# Mutating a minibinder against Ladderlectin-like

A phenylalanine sits in a loop of the target protein, Ladderlectin-like, where its aromatic ring offers a partner something to pack against. A 78-residue minibinder was modelled on this site and mutated stepwise, with each mutant made from the current lead and compared with it. All the structures and binding outcomes here were computed, and none was measured.

Target sequence: MWISVAFILALAVSGVNSNGFRHGRRCPPSWEKFEMQCFKFFSDLKPWAEAEKKCLELGGNLASVHDSHTSGFLKTFLRKCASGMPRTWIGAHDAIKNNVWFWSDGSKFDYSDWLTGEPNDNGGKENCVELAYGAEQRWNDLDCATPLNFICLISLPAC

Starting binder: QPSPYYSPETRAYVRLYLAMNPADRQEYYEELLELNRNGPADREELERERIELAQRYARRIIAARGDPAALRALLEMQ

A model of the two together, with the target as the first chain:
């Protein structure tokens, strides 16, 4: 098997990744596909806004979650990426208006998986949402300045 | 499109956010989160400053690109 670096780079420029396949409706290298969405975990601890900036630079956003199937996928995915079920930023926030929840990608906020008793609006300054520590990794509102791991999402076109 | 169940003001925020390019969004979030952390303790004053911040970004986007969604958002914020 002989695949040169120049050949791999030429395929990448033409939309084919390092696997030699056309890249169209496929996730970039090192991203995990689930349905028509691509996810990537980052262990670089960042405040929420810096995590969102990183995702934007990669062409995506902090992950949005719209159903229990995607929620379950993310929990399984995080177990593969880290042994401790890490605290992880997702794209949910109420920073624009307290108690009105948004996804940073602008999609409808139509699903939640809050820990019991959450969101609690602790002091009115917990405006960002984490997948909390522990096996359940349910949602908790948290001070957006807290440095955490994060998940980016890129959506693939349906056609 | 913003959810029809949002108030008109909230829909204006969503519309403005969707009109932002990535650089606008990053800058907006940085200022918004700083305002939330260090801005007025009074909730009504904070809300007014959040609205003023959003209006400033809407005007900037309109001036830079003539974006009709940013204009609509600005008009809906009063």
């Amino acid at each position: 098997m002989w695949i040169s670096v120049a050949f791999i780079l030429a395929l990448a420029v033409s939309g084919v990744n390092s696997n030699g396949f056309r890249h169209g409706r496929r996730c970039p290298p090192s991203w995990e596909k689930f349905e028509m969405q691509c996810f990537k975990f980052f262990s670089d601890l960042k405040p929420w806004a810096e995590a969102e900036k990183k995702c934007l630079e990669l062409g995506g956003n902090l992950a949005s979650v719209h159903d229990s199937h995607t929620s379950g996928f993310l929990k399984t995915f995080l177990r593969k990426c880290a042994s401790g079920m890490p605290r992880t930023w997702i794209g949910a926030h109420d920073a624009i208006k307290n108690n009105v929840w948004f996804w940073s990608d602008g999609s409808k906020f139509d699903y939640s998986d809050w820990l019991t008793g959450e969101p609690n609006d602790n002091g009115g300054k917990e405006n960002c949402v984490e997948l909390a520590y522990g096996a359940e990794q349910r949602w908790n509102d948290l001070d957006c300045a807290t440095p955490l791991n994060f998940i980016c999402l890129i959506s693939l076109p349906a056609c | 499109q913003p959810s029809p169940y949002y108030s008109p003001e909230t829909r204006a925020y969503v519309r403005l956010y969707l009109a932002m390019n990535p650089a606008d969004r990053q800058e907006y979030y940085e200022e918004l989160l700083e305002l939330n952390r260090n801005g007025p303790a009074d909730r009504e004053e904070l809300e007014r400053e959040r609205i003023e911040l959003a209006q400033r970004y809407a005007r900037r986007i309109i001036a830079a690109r003539g974006d009709p969604a940013a204009l609509r958002a600005l008009l809906e914020m009063q």

In the starting model, the binder's first helix laid Thr10 and Val14 against that ring, Phe102, while its Tyr13 met target Ile96 and its Glu9 formed a salt bridge with target Lys97. The second helix rested Tyr29 on the target's Trp48, Glu52 and His93, and Leu32 on the target's Ala95 and Ile96. From the third helix, Arg50 hydrogen-bonded to target Asn98.

## E47R

The E47R mutant was predicted to bind far more weakly than the starting design, which remained the lead. Glu47, in the binder's third helix, had only grazed target Ile96, yet with arginine there the binder could not be placed reliably. So slight a contact does not explain the loss, though reversing the charge may have upset the local electrostatics.

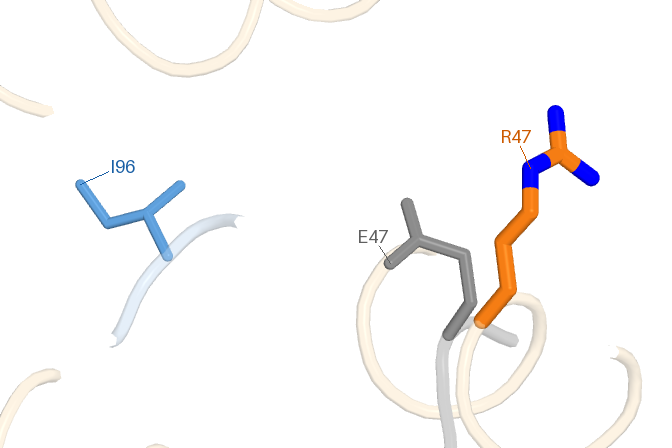
E47R beside target Ile96, with the old side chain in gray, the new one in orange and the target in blue. Each close-up shows one of several predicted models, with close polar atoms joined by dashes; only those that persist from model to model count as bonds in the text.

## Y17Q

With Y17Q, the modelled interaction was reinforced. Tyr17, in the first helix, had packed against target Ser104 and hydrogen-bonded to its backbone, whereas glutamine bonded to target His93. Binder Tyr29 gave up its own bond to His93, binder Tyr13 gained packing on target Phe102, and binder Gln26 bonded to the backbone of target Ala49. A slimmer, flexible polar side chain may have let the helices settle more comfortably. This mutant became the current lead.

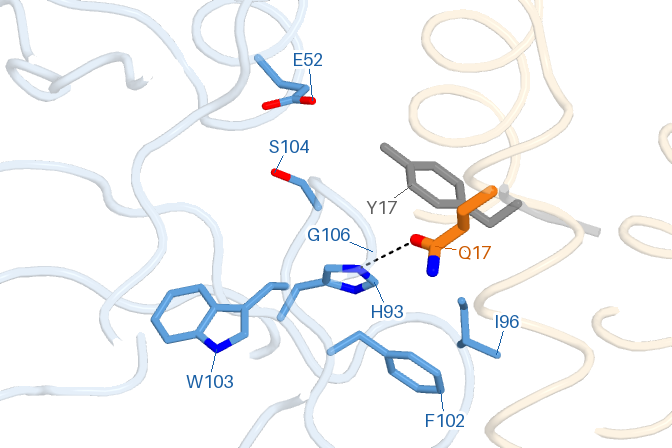
Y17Q among target residues including His93, Phe102 and Ser104.

## A41K

Carrying A41K, the binder was unchanged in expected binding. Neither alanine nor lysine at this loop position made lasting contact with the target. Some contacts rearranged elsewhere, including a new salt bridge from binder Arg25 to target Glu52, but they brought no net gain and the mutation was dropped.

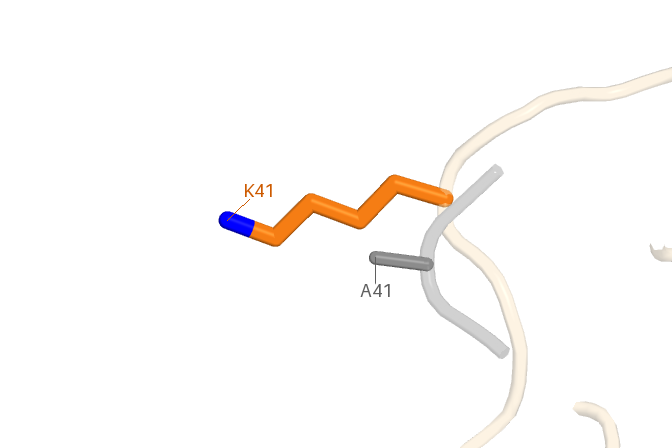
A41K, with no target residue near enough to be drawn.

## R25I

The R25I mutant was predicted to bind on par with the current lead and was not kept. Arg25, in the second helix, had leaned on target Leu56, and isoleucine did the same, suggesting that this contact needed hydrocarbon more than charge. Binder Gln26 lost its hydrogen bonds to the backbone of target Ala49 and Lys53 at no apparent cost.

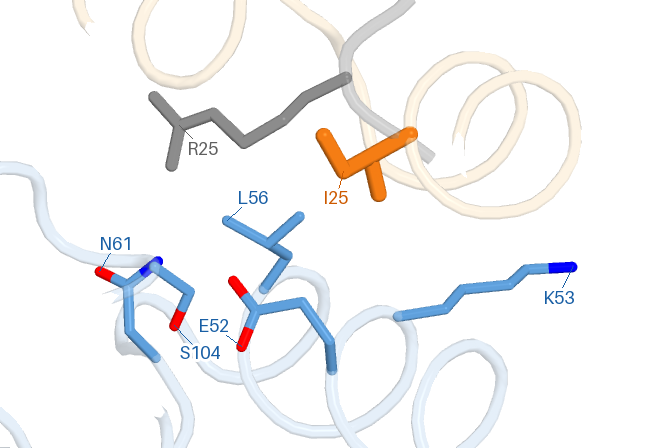
R25I with nearby target residues including Glu52, Lys53 and Leu56.

## T10S

T10S left the computed interaction undisturbed. Serine packed against target Phe102 from the first helix, as threonine had done. The two differ by a methyl group, which was apparently dispensable here. The current lead retained Thr10.

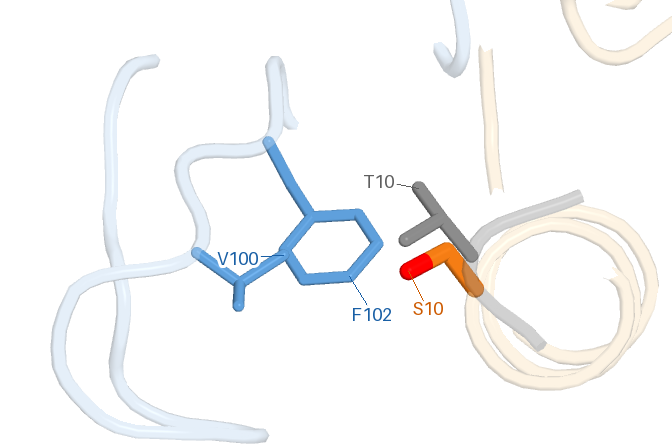
T10S next to target Val100 and Phe102.

## D42T

With D42T, the binder matched the current lead in predicted binding. This loop residue had no persistent contact with the target before or after, which probably explains why removing its negative charge mattered so little. The mutation was set aside.

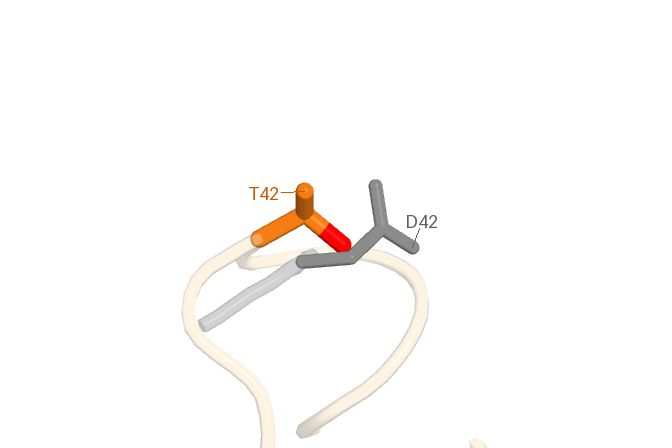
D42T, with no target residue within drawing range.

## L18R

The L18R mutant was expected to bind about as well as the current lead. Leu18, in the first helix, had rested on target Gly106. Arginine preserved that packing and added a hydrogen bond to the glycine's backbone, while binder Gln17 gained one to the backbone of target Trp103. New hydrogen bonds must compete with water, and these may only have broken even. Leu18 stayed.

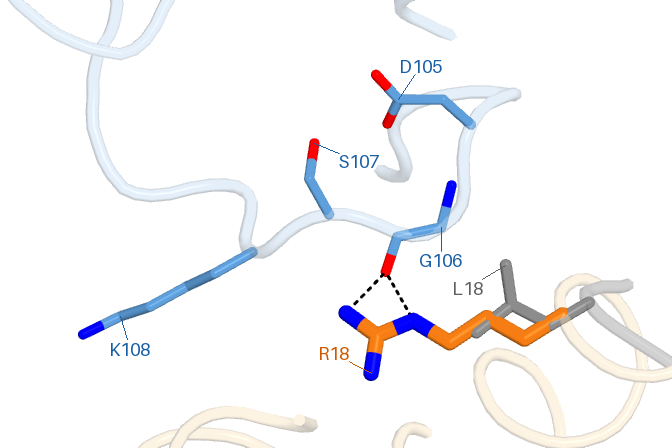
L18R alongside target Asp105, Gly106, Ser107 and Lys108.

## R37E

R37E severely undermined the predicted interaction and was discarded. Arg37, in the second helix, had made only glancing contact with target Ala145, but the mutant yielded no trustworthy bound structure. Target Asp143 lay nearby, so repulsion between acidic side chains is a plausible cause, although the contacts alone cannot establish it.

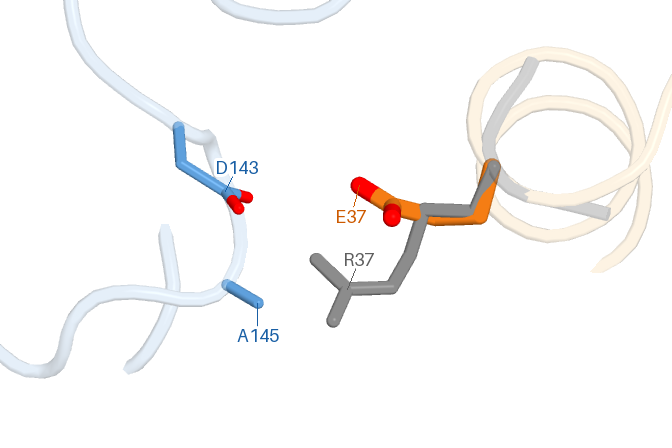
R37E laid onto the earlier design's pose, near target Asp143 and Ala145.

## Q26A

Carrying Q26A, the binder was greatly improved in predicted binding. Gln26, in the second helix, had packed against target Lys53 and hydrogen-bonded to the backbone of target Ala49 and Lys53. Alanine kept only the packing. Elsewhere, binder Glu9 gained packing on target Lys97, and binder Tyr6 came off target Lys108.

Alanine is small and favors helices, so it may have fitted against the target's helix more easily than a long polar side chain that had to shed water and hold still. The current lead became Y17Q+Q26A.

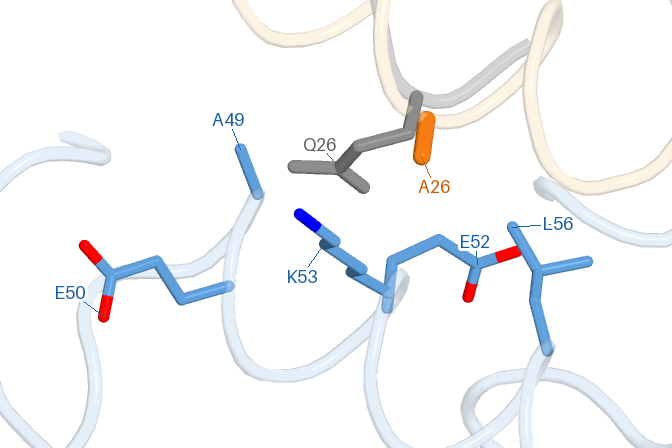
Q26A with target residues including Ala49, Glu52 and Lys53.

## Q17A

The Q17A mutant was predicted to bind more weakly than the current lead. In that lead, binder Gln17 hydrogen-bonded to the backbone of target Trp103, whereas alanine made no stable contact. The binder shifted, and its first helix lost packing from Glu9, Tyr13 and Val14 to target Lys97, Phe102 and Gly106, respectively. Glutamine's earlier advantage over tyrosine thus seems to have involved its polar reach as well as its smaller size. Gln17 was retained.

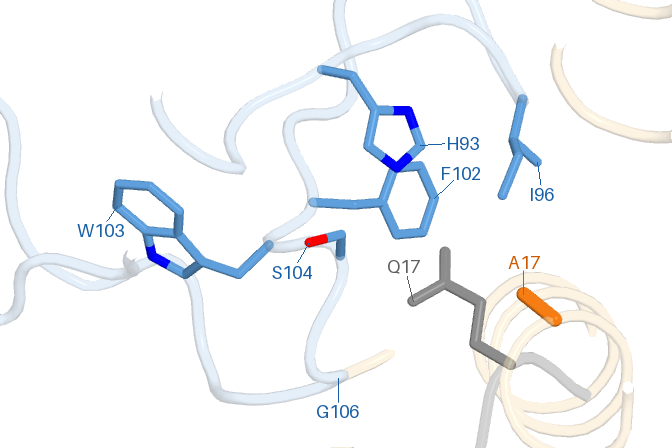
Q17A among target residues including His93, Phe102 and Trp103.

## N36F

With N36F, the modelled interaction was sharply weakened. Asn36, in the second helix, had hydrogen-bonded to the backbone of target Ala95. Phenylalanine instead packed on target Ala95 and Asn127, and its backbone bonded to target Lys125. Contacts changed along the first helix too, where Thr10 came off target Phe102. The ring may have been too bulky for a spot suited to a small amide, and the mutation was rejected.

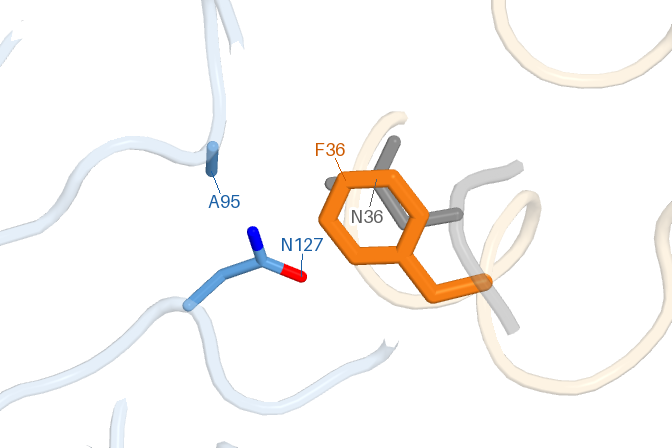
N36F beside target Ala95 and Asn127.

## Y28P

Bearing Y28P, the binder was heavily impaired in expected binding, so the current lead stood. Tyr28 had only brushed target Ile96, but with proline no dependable binding arrangement emerged. Proline lacks the backbone hydrogen that helical bonding requires, so it may have distorted the second helix. Losing the tyrosine ring could also have mattered.

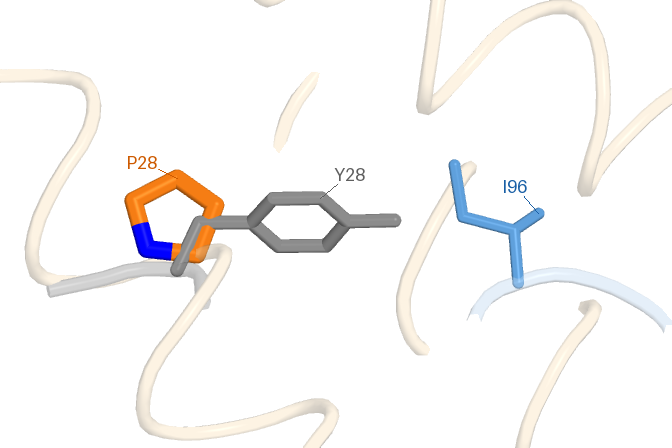
Y28P superimposed on the earlier design's pose, with target Ile96.

## L18I

The L18I mutant was computed to bind on a level with the current lead and was not adopted. Isoleucine sat on target Gly106 as leucine had, and a salt bridge appeared between binder Glu30 and target Lys53. Together with the arginine result, this suggested that the contact with Gly106 tolerated varied side chains.

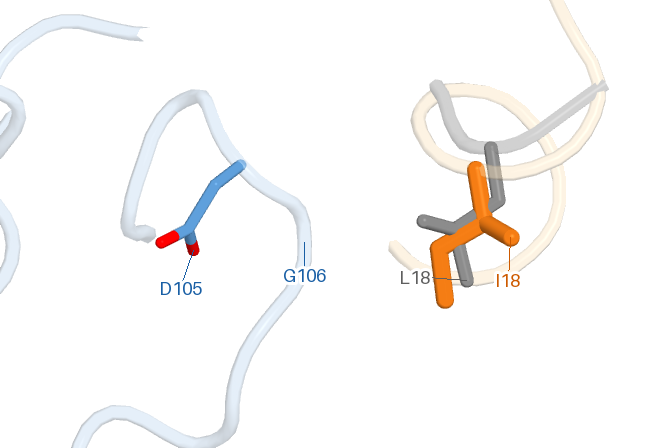
L18I next to target Asp105 and Gly106.

## Y28S

Y28S badly undermined the predicted interaction. Serine held no lasting contact with the target, the binder moved, and its Arg50 lost both packing on target Ile96 and the hydrogen bond to target Asn98. Since serine and proline both fared so poorly, the missing ring looks like a shared cause. Tyr28, which was kept, may have braced the binder's helices around target Ile96.

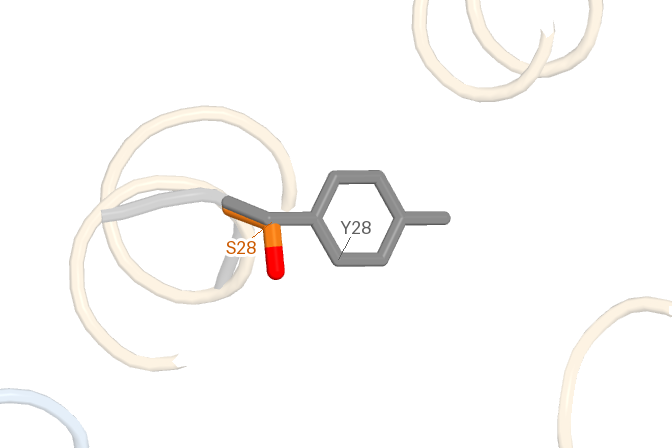
Y28S with the old binder laid onto the new pose and no target residue close enough to be drawn.

## Y6R

Carrying Y6R, the binder was essentially unchanged in modelled binding. Tyr6, in a binder loop, had hydrogen-bonded to the backbone of target Phe109, while arginine found no regular partner. Either that bond was worth little or a new salt bridge between binder Glu30 and target Lys53 offset its loss. The current lead kept tyrosine.

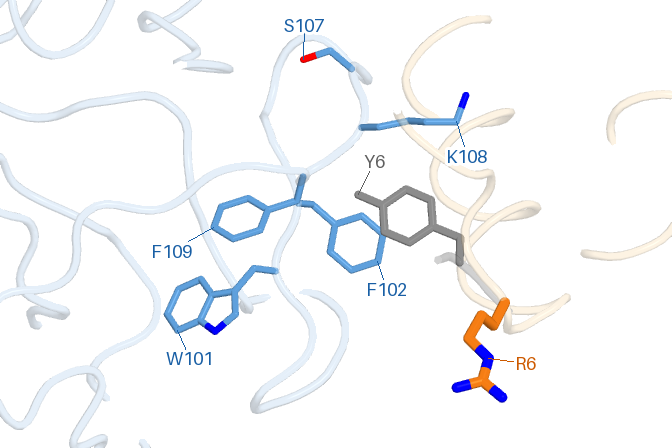
Y6R with target residues including Phe102, Lys108 and Phe109.

## R25K

The R25K mutant was predicted to bind more strongly than the current lead. Lysine maintained the packing on target Leu56 and added a hydrogen bond to the backbone of target Ser104. Binder Gln17 also gained packing on target Phe102 and binder Glu30 paired with target Lys53, although binder Val14 left target Gly106.

Arginine and isoleucine had both reached Leu56, so lysine's advantage plausibly came from an amino group well placed for the target's backbone. The current lead became Y17Q+R25K+Q26A.

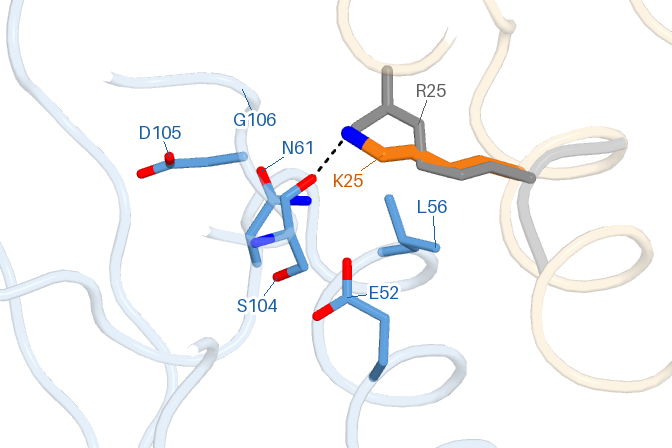
R25K among target residues including Glu52, Leu56 and Ser104.

## E47D

After E47D, the computed interaction was undisturbed, and the mutation was not carried forward. Binder Glu47 had lightly touched target Ile96 and Lys97, and the shorter aspartate engaged neither consistently. Those contacts therefore seemed expendable. The contrast with E47R suggests that charge mattered more, perhaps because of the positive Lys97 nearby.

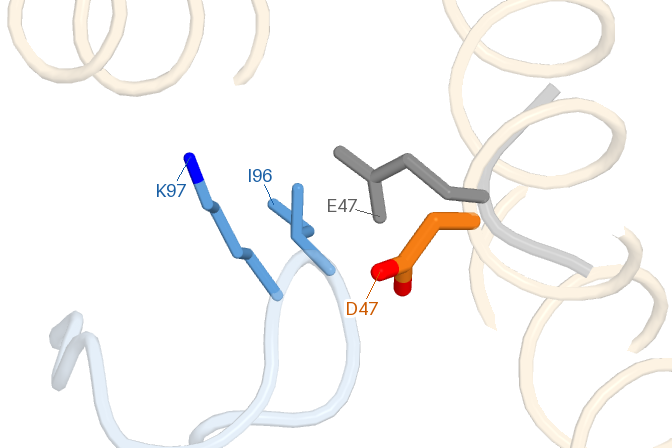
E47D beside target Ile96 and Lys97.

## Y29H

With Y29H, the binder was impaired in predicted binding relative to the current lead. Tyr29, in the second helix, had packed against target Trp48, Glu52 and Ser104 and hydrogen-bonded to the Ser104 backbone. Histidine held on to Trp48 alone, and binder Gln17 lost its packing on target Ile96 and Phe102. The smaller ring probably could not span the gap between the target's helix and loop. Tyr29 stayed.

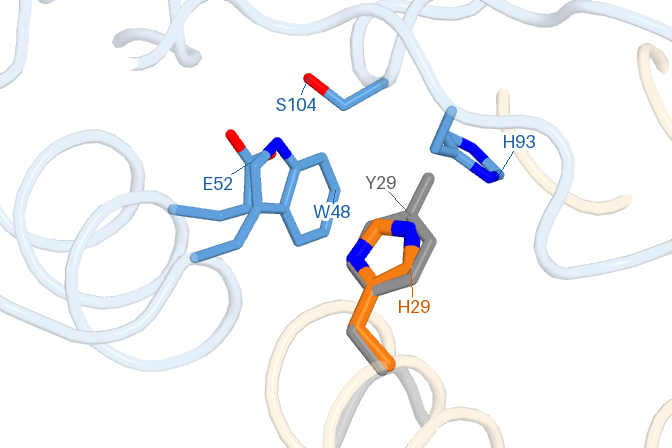
Y29H with target Trp48, Glu52, His93 and Ser104.

## The final design

The best design overall was Y17Q+R25K+Q26A. It was predicted to bind far better than the starting binder, and its interface was modelled with confidence.

Final sequence: QPSPYYSPETRAYVRLQLAMNPADKAEYYEELLELNRNGPADREELERERIELAQRYARRIIAARGDPAALRALLEMQ

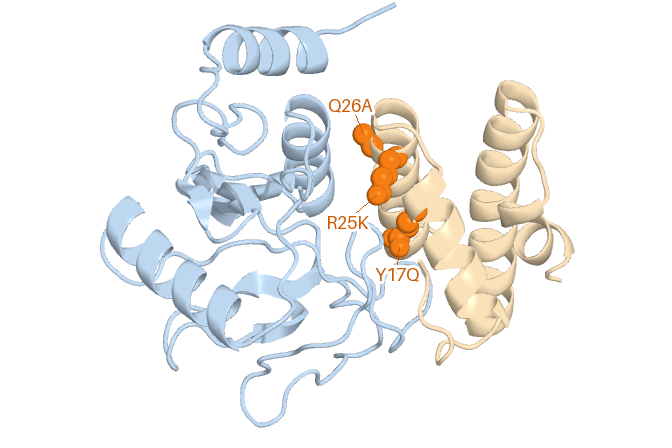
The whole final complex, with the target in pale blue, the binder in pale orange and the side chains changed by Y17Q+R25K+Q26A as orange spheres.

## What this target wants from a binder

The predictions favored a binder that covered the target's hydrophobic loop residues Ala95, Ile96, Val100 and Phe102, here with Thr10, Tyr13, Val14 and Leu32. Around that patch, binder Glu9 and Glu30 paired with target Lys97 and Lys53, and binder Arg50 bonded to target Asn98. Of these binder positions only 10 was varied, so the importance of the others is inferred from the structure.

The mutants pointed to a slender polar side chain at binder position 17, where glutamine could reach target His93 or the nearby backbone. They favored lysine at 25 and tyrosine at 29, each combining packing with a hydrogen bond to the backbone of target Ser104, and a small alanine at 26 against target Lys53. They also supported keeping the binder's aromatic Tyr28, compact Asn36, positive Arg37 and an acidic residue at 47.

The changes to avoid, by these predictions, were charge reversals at binder positions 37 and 47, a bulky ring at 36, loss of the ring at 28, and side chains too short to reach their partners at 17 and 29. Positions 6, 10, 18, 41 and 42 tolerated the substitutions tried, without gain. Light contact with the target was no guarantee of such freedom, since several of the largest predicted losses came from residues that hardly met it.